The target was a DUF2004 domain-containing protein from Bacteroidota.

Target sequence: MEQFELPYFGKVDVDRLTEEQEYMEIDFQGRKVILMWFAEEINETYFQNAKTILDDLDTFDKNNLSLLYQEFDNSEDKTVLEYLEYHLEEMHEKFTKIIGDSSTKSEKTQKLLHALKLKAIAFHDDEIVPDYVLNQEISDQVLGIYINENLEKRIAWES

Starting binder sequence: MKELYRIYEEMKSNIKRLIYAAIEAKEKVSPEDREELQEVISKLFRIHKEMRALYEELKKELEQ

This is the structural model for those sequences.
């Protein structure tokens, strides 16, 4: 395990990550993103998944956003839509810059959708979870994408 | 079992959100206070780890 190397974290064994460097803030496209390490026991598949993600964060982010955009239109699972409508209804005046002159609720939620940003990636034992937010100084509400060992994804509104 | 898992996931999420808040606060406090806040952040990571260990033990006991 000491010969494993991850982007940003460097040469790692799991004990060092969980005791000495539980998280780090990185510069991603001019924004700060938090990498958080919660995993205590990982296998080679997990390590390869983590390495693949960290080697190309831009592609990872774009794929996750594409999923969120698709799920916004999902009539069977309205998690993404409800997350955005909550912010429109509860915090409308705090997002006026993003919403602009939009006249309908649908247009307003669509603009909020495209304002989602990657805040952090949490590395758990059995899942890797990128978190997406609107504005961390305004809202503590998080959309998490839970990615298992088989790279299957589910979305949850973490409130 | 579904109820236990759901409760555990909610607790995990809440600790993570506390970590986010603490990291944000650390950028806004004095250098002296940053060290204390970092110790709190490390404790939150430890609580998350211990909570997972307890959940796995409880799950094993209930599955027998």
């Amino acid at each position: 395990m000491e010969q494993f190397e991850l982007p940003y974290f460097g040469k790692v064994d799991v004990d060092r990550l969980t005791e000495e460097q539980e998280y780090m803030e990185i510069d991603f496209q001019g924004r700060k993103v938090i990498l958080m390490w919660f995993a205590e026991e990982i296998n080679e598949t997990y390590f390869q998944n983590a390495k693949t993600i960290l080697d190309d964060l831009d592609t990872f982010d774009k794929n996750n956003l594409s999923l969120l955009y698709q799920e916004f239109d999902n009539s069977e699972d309205k998690t993404v839509l409800e997350y955005l409508e909550y912010h429109l209804e509860e915090m409308h005046e705090k997002f006026t810059k993003i919403i602009g002159d939009s006249s309908t609720k649908s247009e307003k939620t669509q603009k909020l959708l495209h304002a989602l940003k990657l805040k952090a990636i949490a590395f758990h034992d059995d899942e890797i979870v990128p978190d997406y937010v609107l504005n961390q100084e305004i809202s503590d509400q998080v959309l998490g994408i839970y990615i298992n060992e088989n790279l299957e994804k589910r979305i949850a509104w973490e409130s | 079992m579904k109820e236990l898992y759901r409760i555990y996931e909610e607790m995990k999420s809440n600790i993570k959100r506390l970590i986010y808040a603490a990291i944000e606060a650390k950028e806004k406090v004095s250098p002296e206070d940053r060290e204390e806040l970092q110790e709190v952040i490390s404790k939150l990571f430890r609580i998350h780890k211990e909570m997972r260990a307890l959940y796995e033990e409880l799950k094993k006991e209930l599955e027998q």

All structures and outcomes here were computed rather than measured, with each effect judged by comparing predicted interfaces.

The first variant made I41F and S42K in the binder's second helix and was expected to reduce affinity relative to the reference, meaning the best design so far, here the starting one. Phenylalanine lay against target Y23 as isoleucine had, while lysine gave up serine's faint contact with target E22. Across the binder, K16 and I19 lost their contacts with target M36 and F38 respectively, so the added bulk may have shifted the first helix.

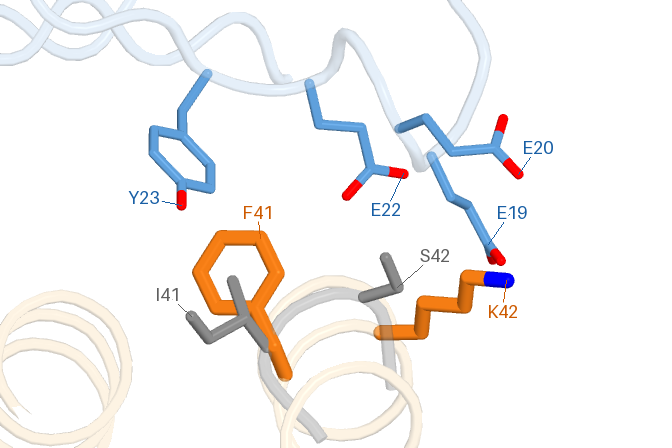
I41F and S42K near target E19, E20, E22 and Y23, with old side chains gray, new ones orange and target residues blue. These views use one predicted model apiece and draw its polar contacts as dashes; a bond that most other predictions lack is treated as absent in the text.

Pairing I41K with H48Y was also expected to hurt. Lysine replaced nonpolar contact with target Y23 by a hydrogen bond, and tyrosine reached target H124 as well as F38. Binder K26 lost its own hydrogen bond to Y23, and binder I19 again parted from F38. Isoleucine may have suited position 41 better than either replacement, though neither was tested alone.

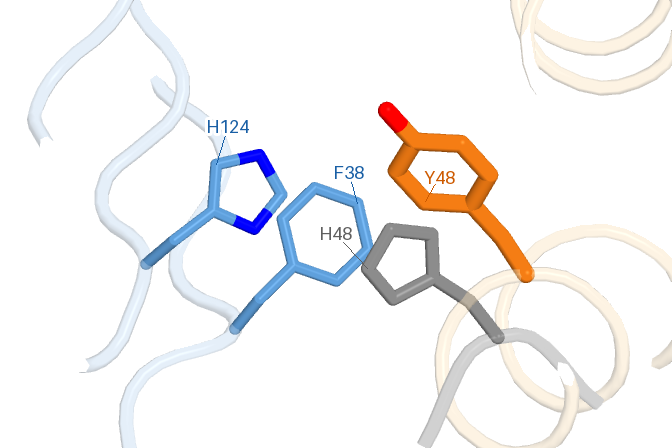
H48Y beside target F38 and H124.

Y5F with K49R left predicted affinity about the same. Binder Y5 had only grazed target R154, so phenylalanine had little to lose. Arginine kept lysine's salt bridge to target E40, met target F38 and hydrogen-bonded to the backbone of target T18. These additions brought no evident benefit, and the reference stood.

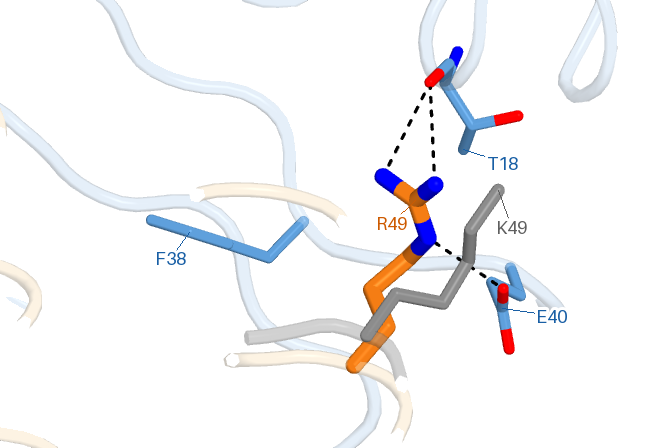
K49R with target T18, F38 and E40.

The combination of E24Y and Q38V was expected neither to help nor to hurt. Tyrosine removed a negative charge near target E137 and rested against that residue and Q136. Valine, however, lost glutamine's hydrogen bond and packing with target Y23. A gain may have offset a loss, or both positions may have mattered little.

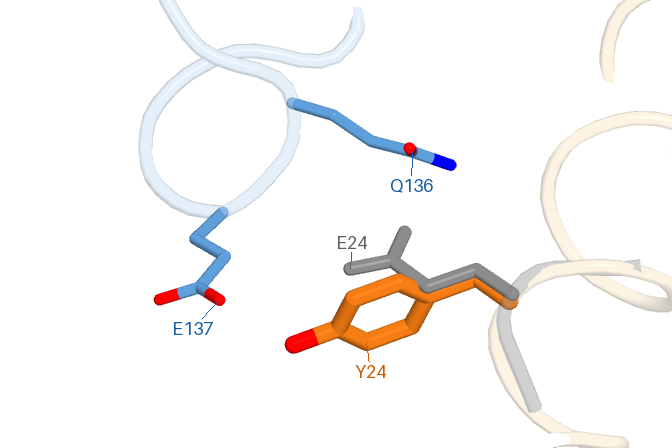
E24Y next to target Q136 and E137.

E27A and K49L together made no appreciable difference to predicted affinity. Alanine removed a like charge near target E25, while leucine still touched target E40 but could not form a salt bridge. Binder R52 picked up a bridge to E40, which may have compensated.

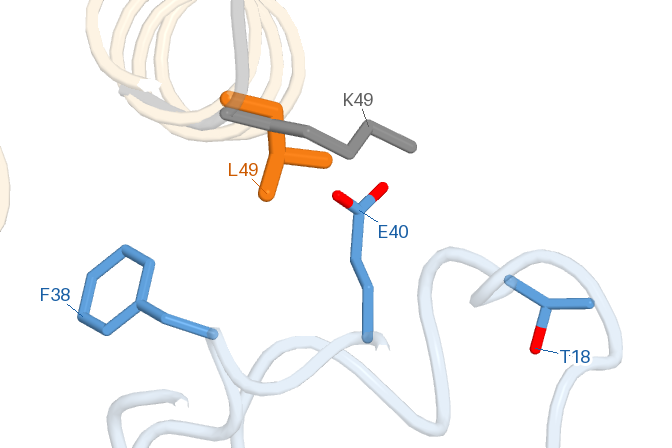
K49L among target T18, F38 and E40.

K49R returned alongside Q38L, and affinity was expected to hold steady. Arginine again engaged target E40 and the T18 backbone. Leucine only brushed target Y23, and binder K26 traded its hydrogen bond with Y23 for a salt bridge to target E25. The polar contacts with Y23 thus appeared replaceable.

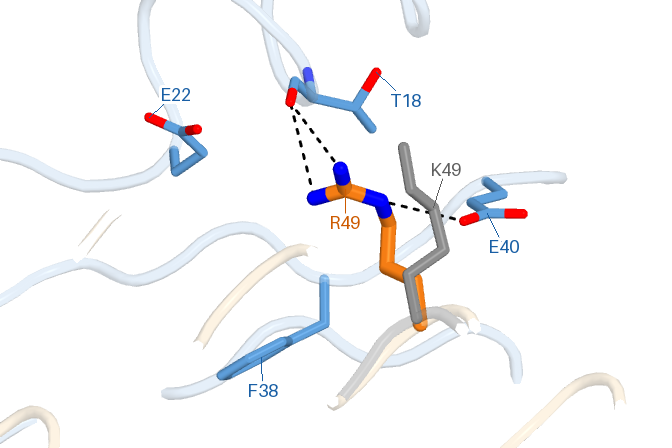
K49R with target T18, E22, F38 and E40.

K16N and R17S, in the first helix, were expected to reduce affinity sharply. Binder K16 had lain against target M36 and formed salt bridges with D131 and E158, while binder R17 had paired with target D140 and hydrogen-bonded to the target backbone. The short, neutral replacements kept only a glancing contact between N16 and target F38. Abandoning this acidic patch with nothing in exchange probably explained the drop.

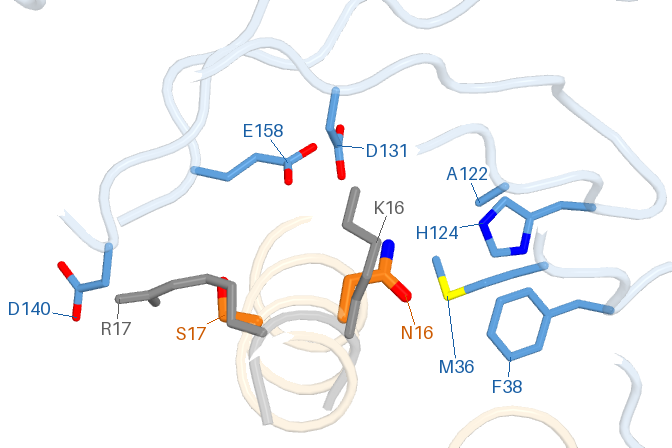
K16N and R17S with target M36, F38, A122, H124, D131, D140 and E158.

With Q38F as its partner, K16N gave a variant that was expected to hurt, though less severely. Asparagine touched target M36 but lacked lysine's salt bridges, and phenylalanine hardly reached target Y23. Binder E9 and E10 also came near the like-charged target E158. Retaining binder R17 may have softened the loss, but the differing partner edits left that uncertain.

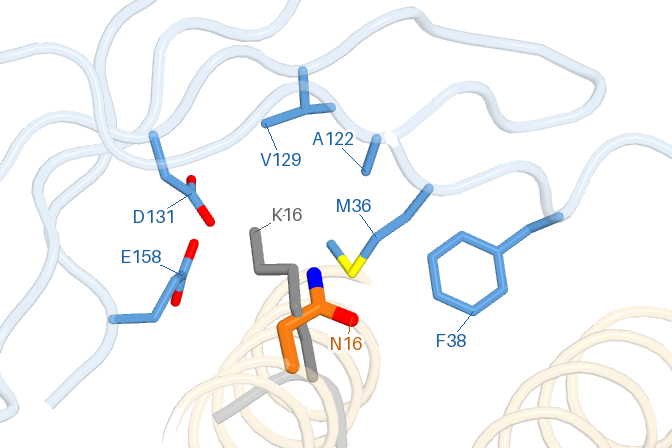
K16N amid target M36, F38, A122, V129, D131 and E158.

For K16M with E24N, predicted affinity was essentially unchanged. Methionine also gave up the salt bridges, yet it settled against both target M36 and F38. Asparagine at 24 removed a negative charge and skimmed target K119 and Q136. Set beside the K16N variants, this suggested that nonpolar contact from a longer side chain could stand in for charge at position 16.

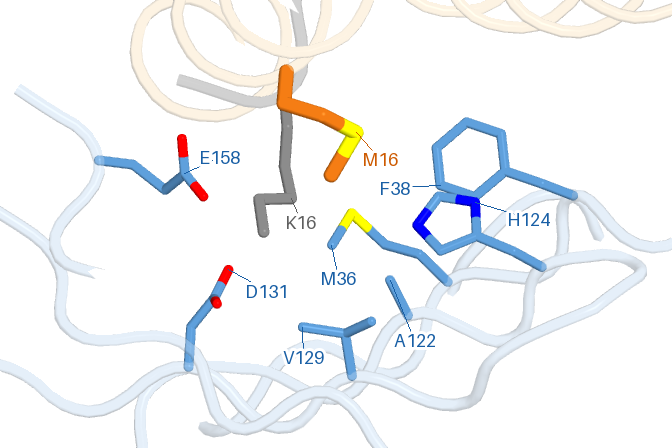
K16M with target M36, F38, A122, H124, V129, D131 and E158.

A variant carrying I19L and E24W was expected to be neutral. Leucine kept contact with target F38 and added M36, although binder F45 lost M36 in turn. Tryptophan lay along target Q136 and E137, as tyrosine had earlier, and once more an aromatic ring there came with no net gain.

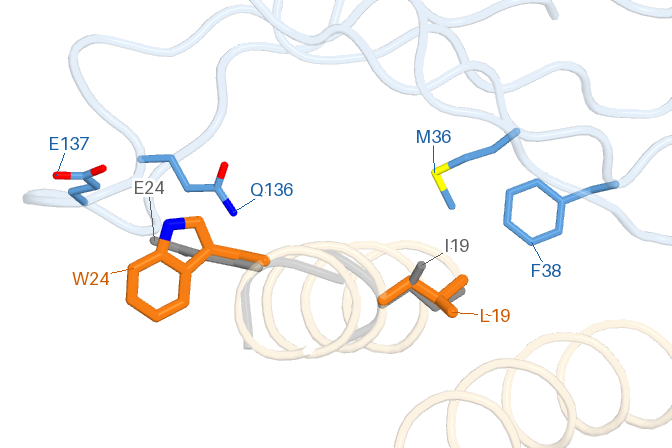
I19L and E24W with target M36, F38, Q136 and E137.

I19F plus K26R likewise left expected affinity where it was, so the starting design remained the reference. Phenylalanine turned from target F38 toward Y23, I34 and M36, and arginine exchanged a hydrogen bond to target Y23 for a salt bridge with E25. Binder K16 lost M36 and binder I23 lost Y23, suggesting that the ring largely took over surface its neighbors had already covered.

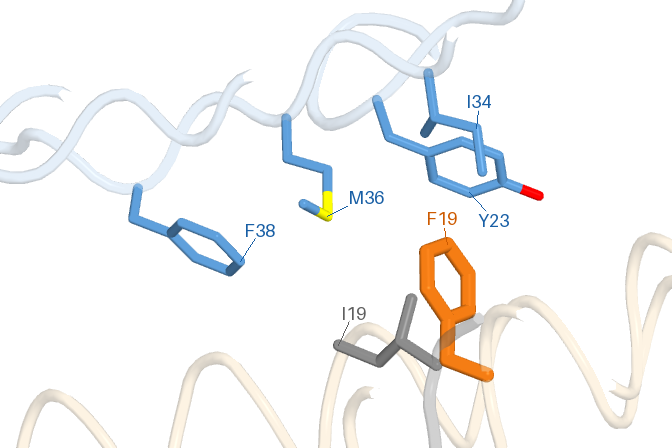
I19F against target Y23, I34, M36 and F38.

K16H and R17G were expected to enhance affinity greatly, and this variant became the reference. Histidine nestled among target M36, F38, A122, H124 and V129, hydrogen-bonding to H124 and D131. Its compact ring offered both a flat face and polar nitrogens, a plausible match for this partly nonpolar pocket. Glycine surrendered all of arginine's contacts, while binder Y5 and K12 gained contacts with target E127 and H124 respectively. Removing the side chain at 17 may have let the helix reseat, so neither edit could take sole credit.

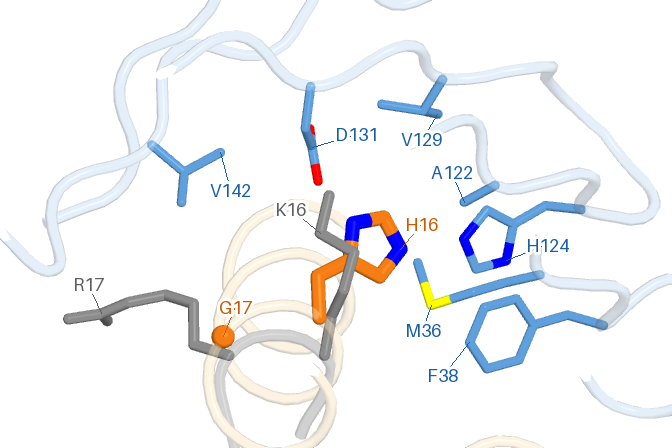
K16H and R17G with target M36, F38, A122, H124, V129, D131 and V142.

On that new reference, K12Y and H16Y were expected to hurt badly. Tyrosine at 12 lost lysine's salt bridges to target D126 and E127 and scarcely met H124. Tyrosine at 16 still hydrogen-bonded to target D131 but no longer engaged H124 or V129. Lost charge pairing, an oversized ring or both could have been responsible, and neither edit was kept.

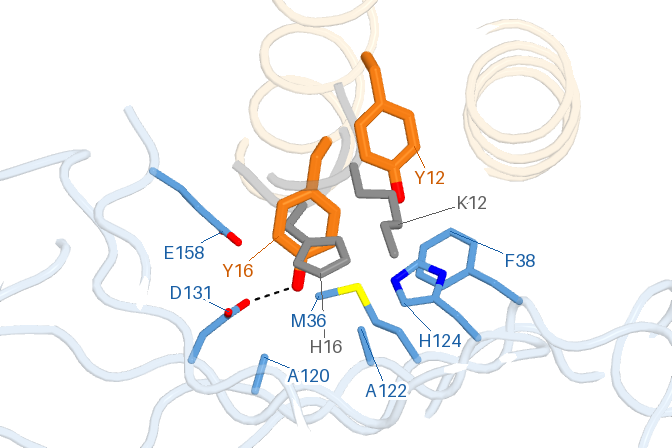
H16Y and K12Y with target M36, F38, A120, A122, H124, D131 and E158.

Y5D combined with H48Q was expected to help, and both edits were carried into the reference. Aspartate lost tyrosine's hydrogen bonds to target E127 and R154, while glutamine stayed against target F38 and H124 without histidine's hydrogen bond. Binder F45 newly reached target W37, and binder K49 reached F38. The second helix may have sat more snugly, but contacts at the edited positions did not explain the gain.

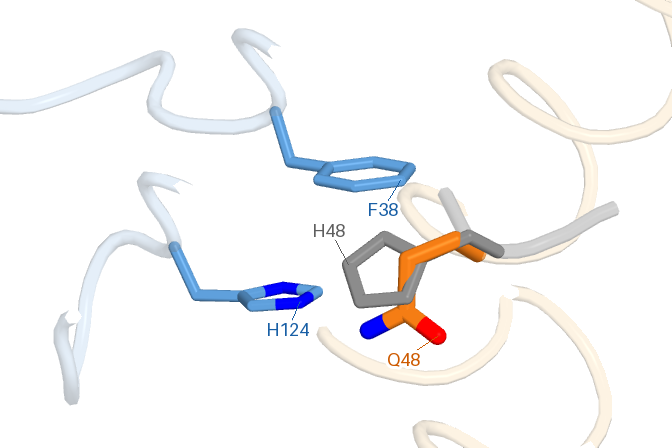
H48Q beside target F38 and H124.

E24D and R52Y produced no real change in predicted affinity and were not retained. Neither acidic residue at 24 held a lasting contact with the target. Tyrosine at 52 replaced a salt bridge to target D125 with packing along D125 and D126, so this loop did not seem to require a positive partner there.

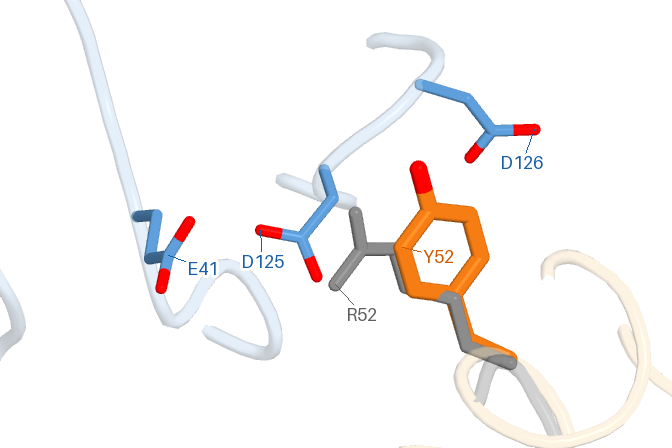
R52Y near target E41, D125 and D126.

When H16R accompanied R52Y, affinity was again expected to match the reference, which stayed in place. Tyrosine made the same loop contacts as before. Arginine occupied much of histidine's pocket, forming a salt bridge with target D131 and a hydrogen bond with target Y146. Histidine was apparently not the only side chain able to supply both packing and polar bonding at this site.

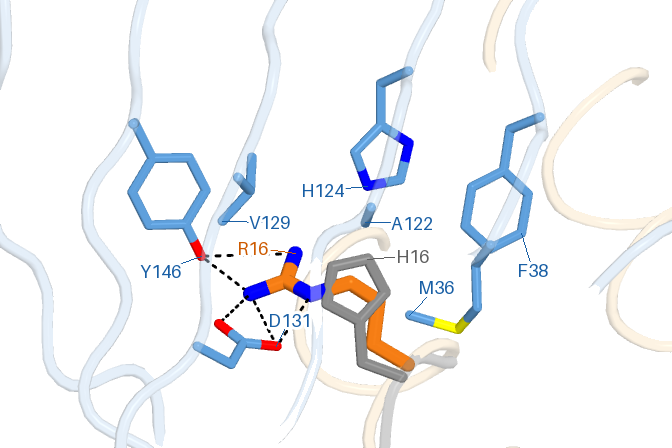
H16R among target M36, F38, A122, H124, V129, D131 and Y146.

Y20L together with L37I was expected to reduce affinity by a wide margin. Binder Y20 had spanned target I34, M36, K119, A120 and V142 and hydrogen-bonded to D131, whereas leucine retained only M36. Position 37 had no stable target contact before or after. Losing the tyrosine was therefore the likelier cause, although an effect of L37I within the binder could not be excluded.

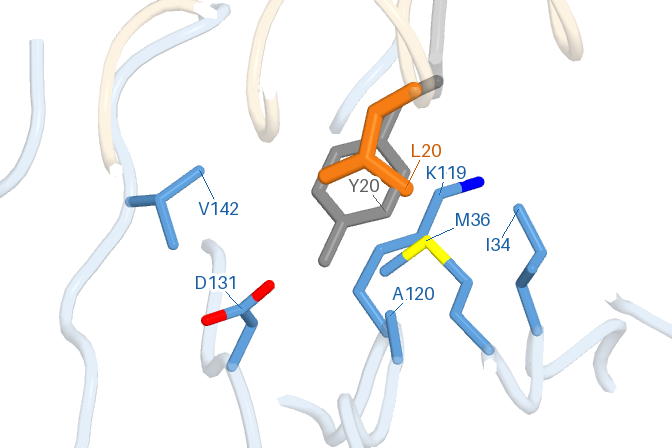
Y20L with target I34, M36, K119, A120, D131 and V142.

The variant joining H16R and Y20L was expected to hurt too, though not as much. Leucine touched target I34, M36 and A120 but had no hydroxyl to offer D131. Arginine's salt bridge to that aspartate may have made up part of the deficit. Since H16R had been tolerated earlier, the result again pointed to binder Y20.

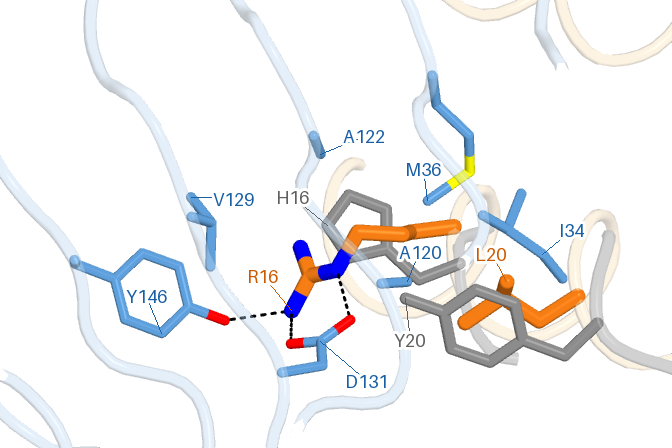
H16R and Y20L with target I34, M36, A120, A122, V129, D131 and Y146.

The best design overall carried Y5D, K16H, R17G and H48Q, which together were expected to enhance affinity greatly over the start.

Final binder sequence: MKELDRIYEEMKSNIHGLIYAAIEAKEKVSPEDREELQEVISKLFRIQKEMRALYEELKKELEQ

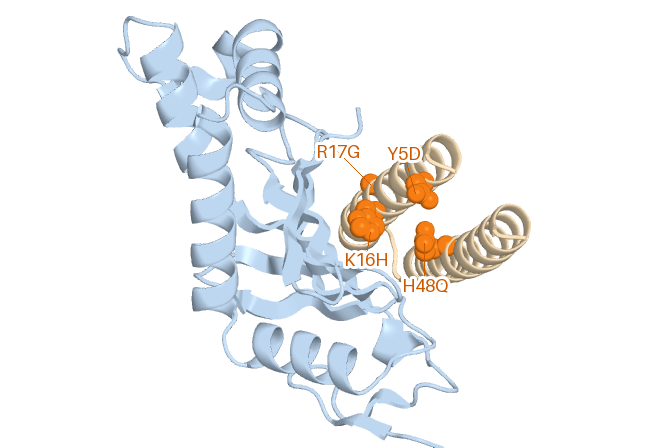
The whole final complex, with the target pale blue, the binder pale orange and side chains that differ from the start as orange spheres.

The predictions favored a binder anchored by positions 16 and 20 on the target strands around M36 and D131. At 20 they favored tyrosine, with its broad ring and hydrogen-bonding hydroxyl. At 16 they favored a side chain that both filled the pocket and bonded to D131, either histidine or arginine, in a helix with glycine at 17. Binder K12 supplied a positive charge for target D126 and E127. Around this center, the nonpolar binder residues I15, I19, I23, I41 and F45 covered target Y23, I34, M36 and F38, and binder D5 and Q48 were favored as a pair.

Binder positions 24, 26, 27, 49 and 52 accepted changes without predicted benefit, even when these added contacts or relieved like charges. The changes to avoid, each seen only alongside another edit, were leucine at 20, asparagine or tyrosine at 16, tyrosine at 12, and phenylalanine or lysine at 41.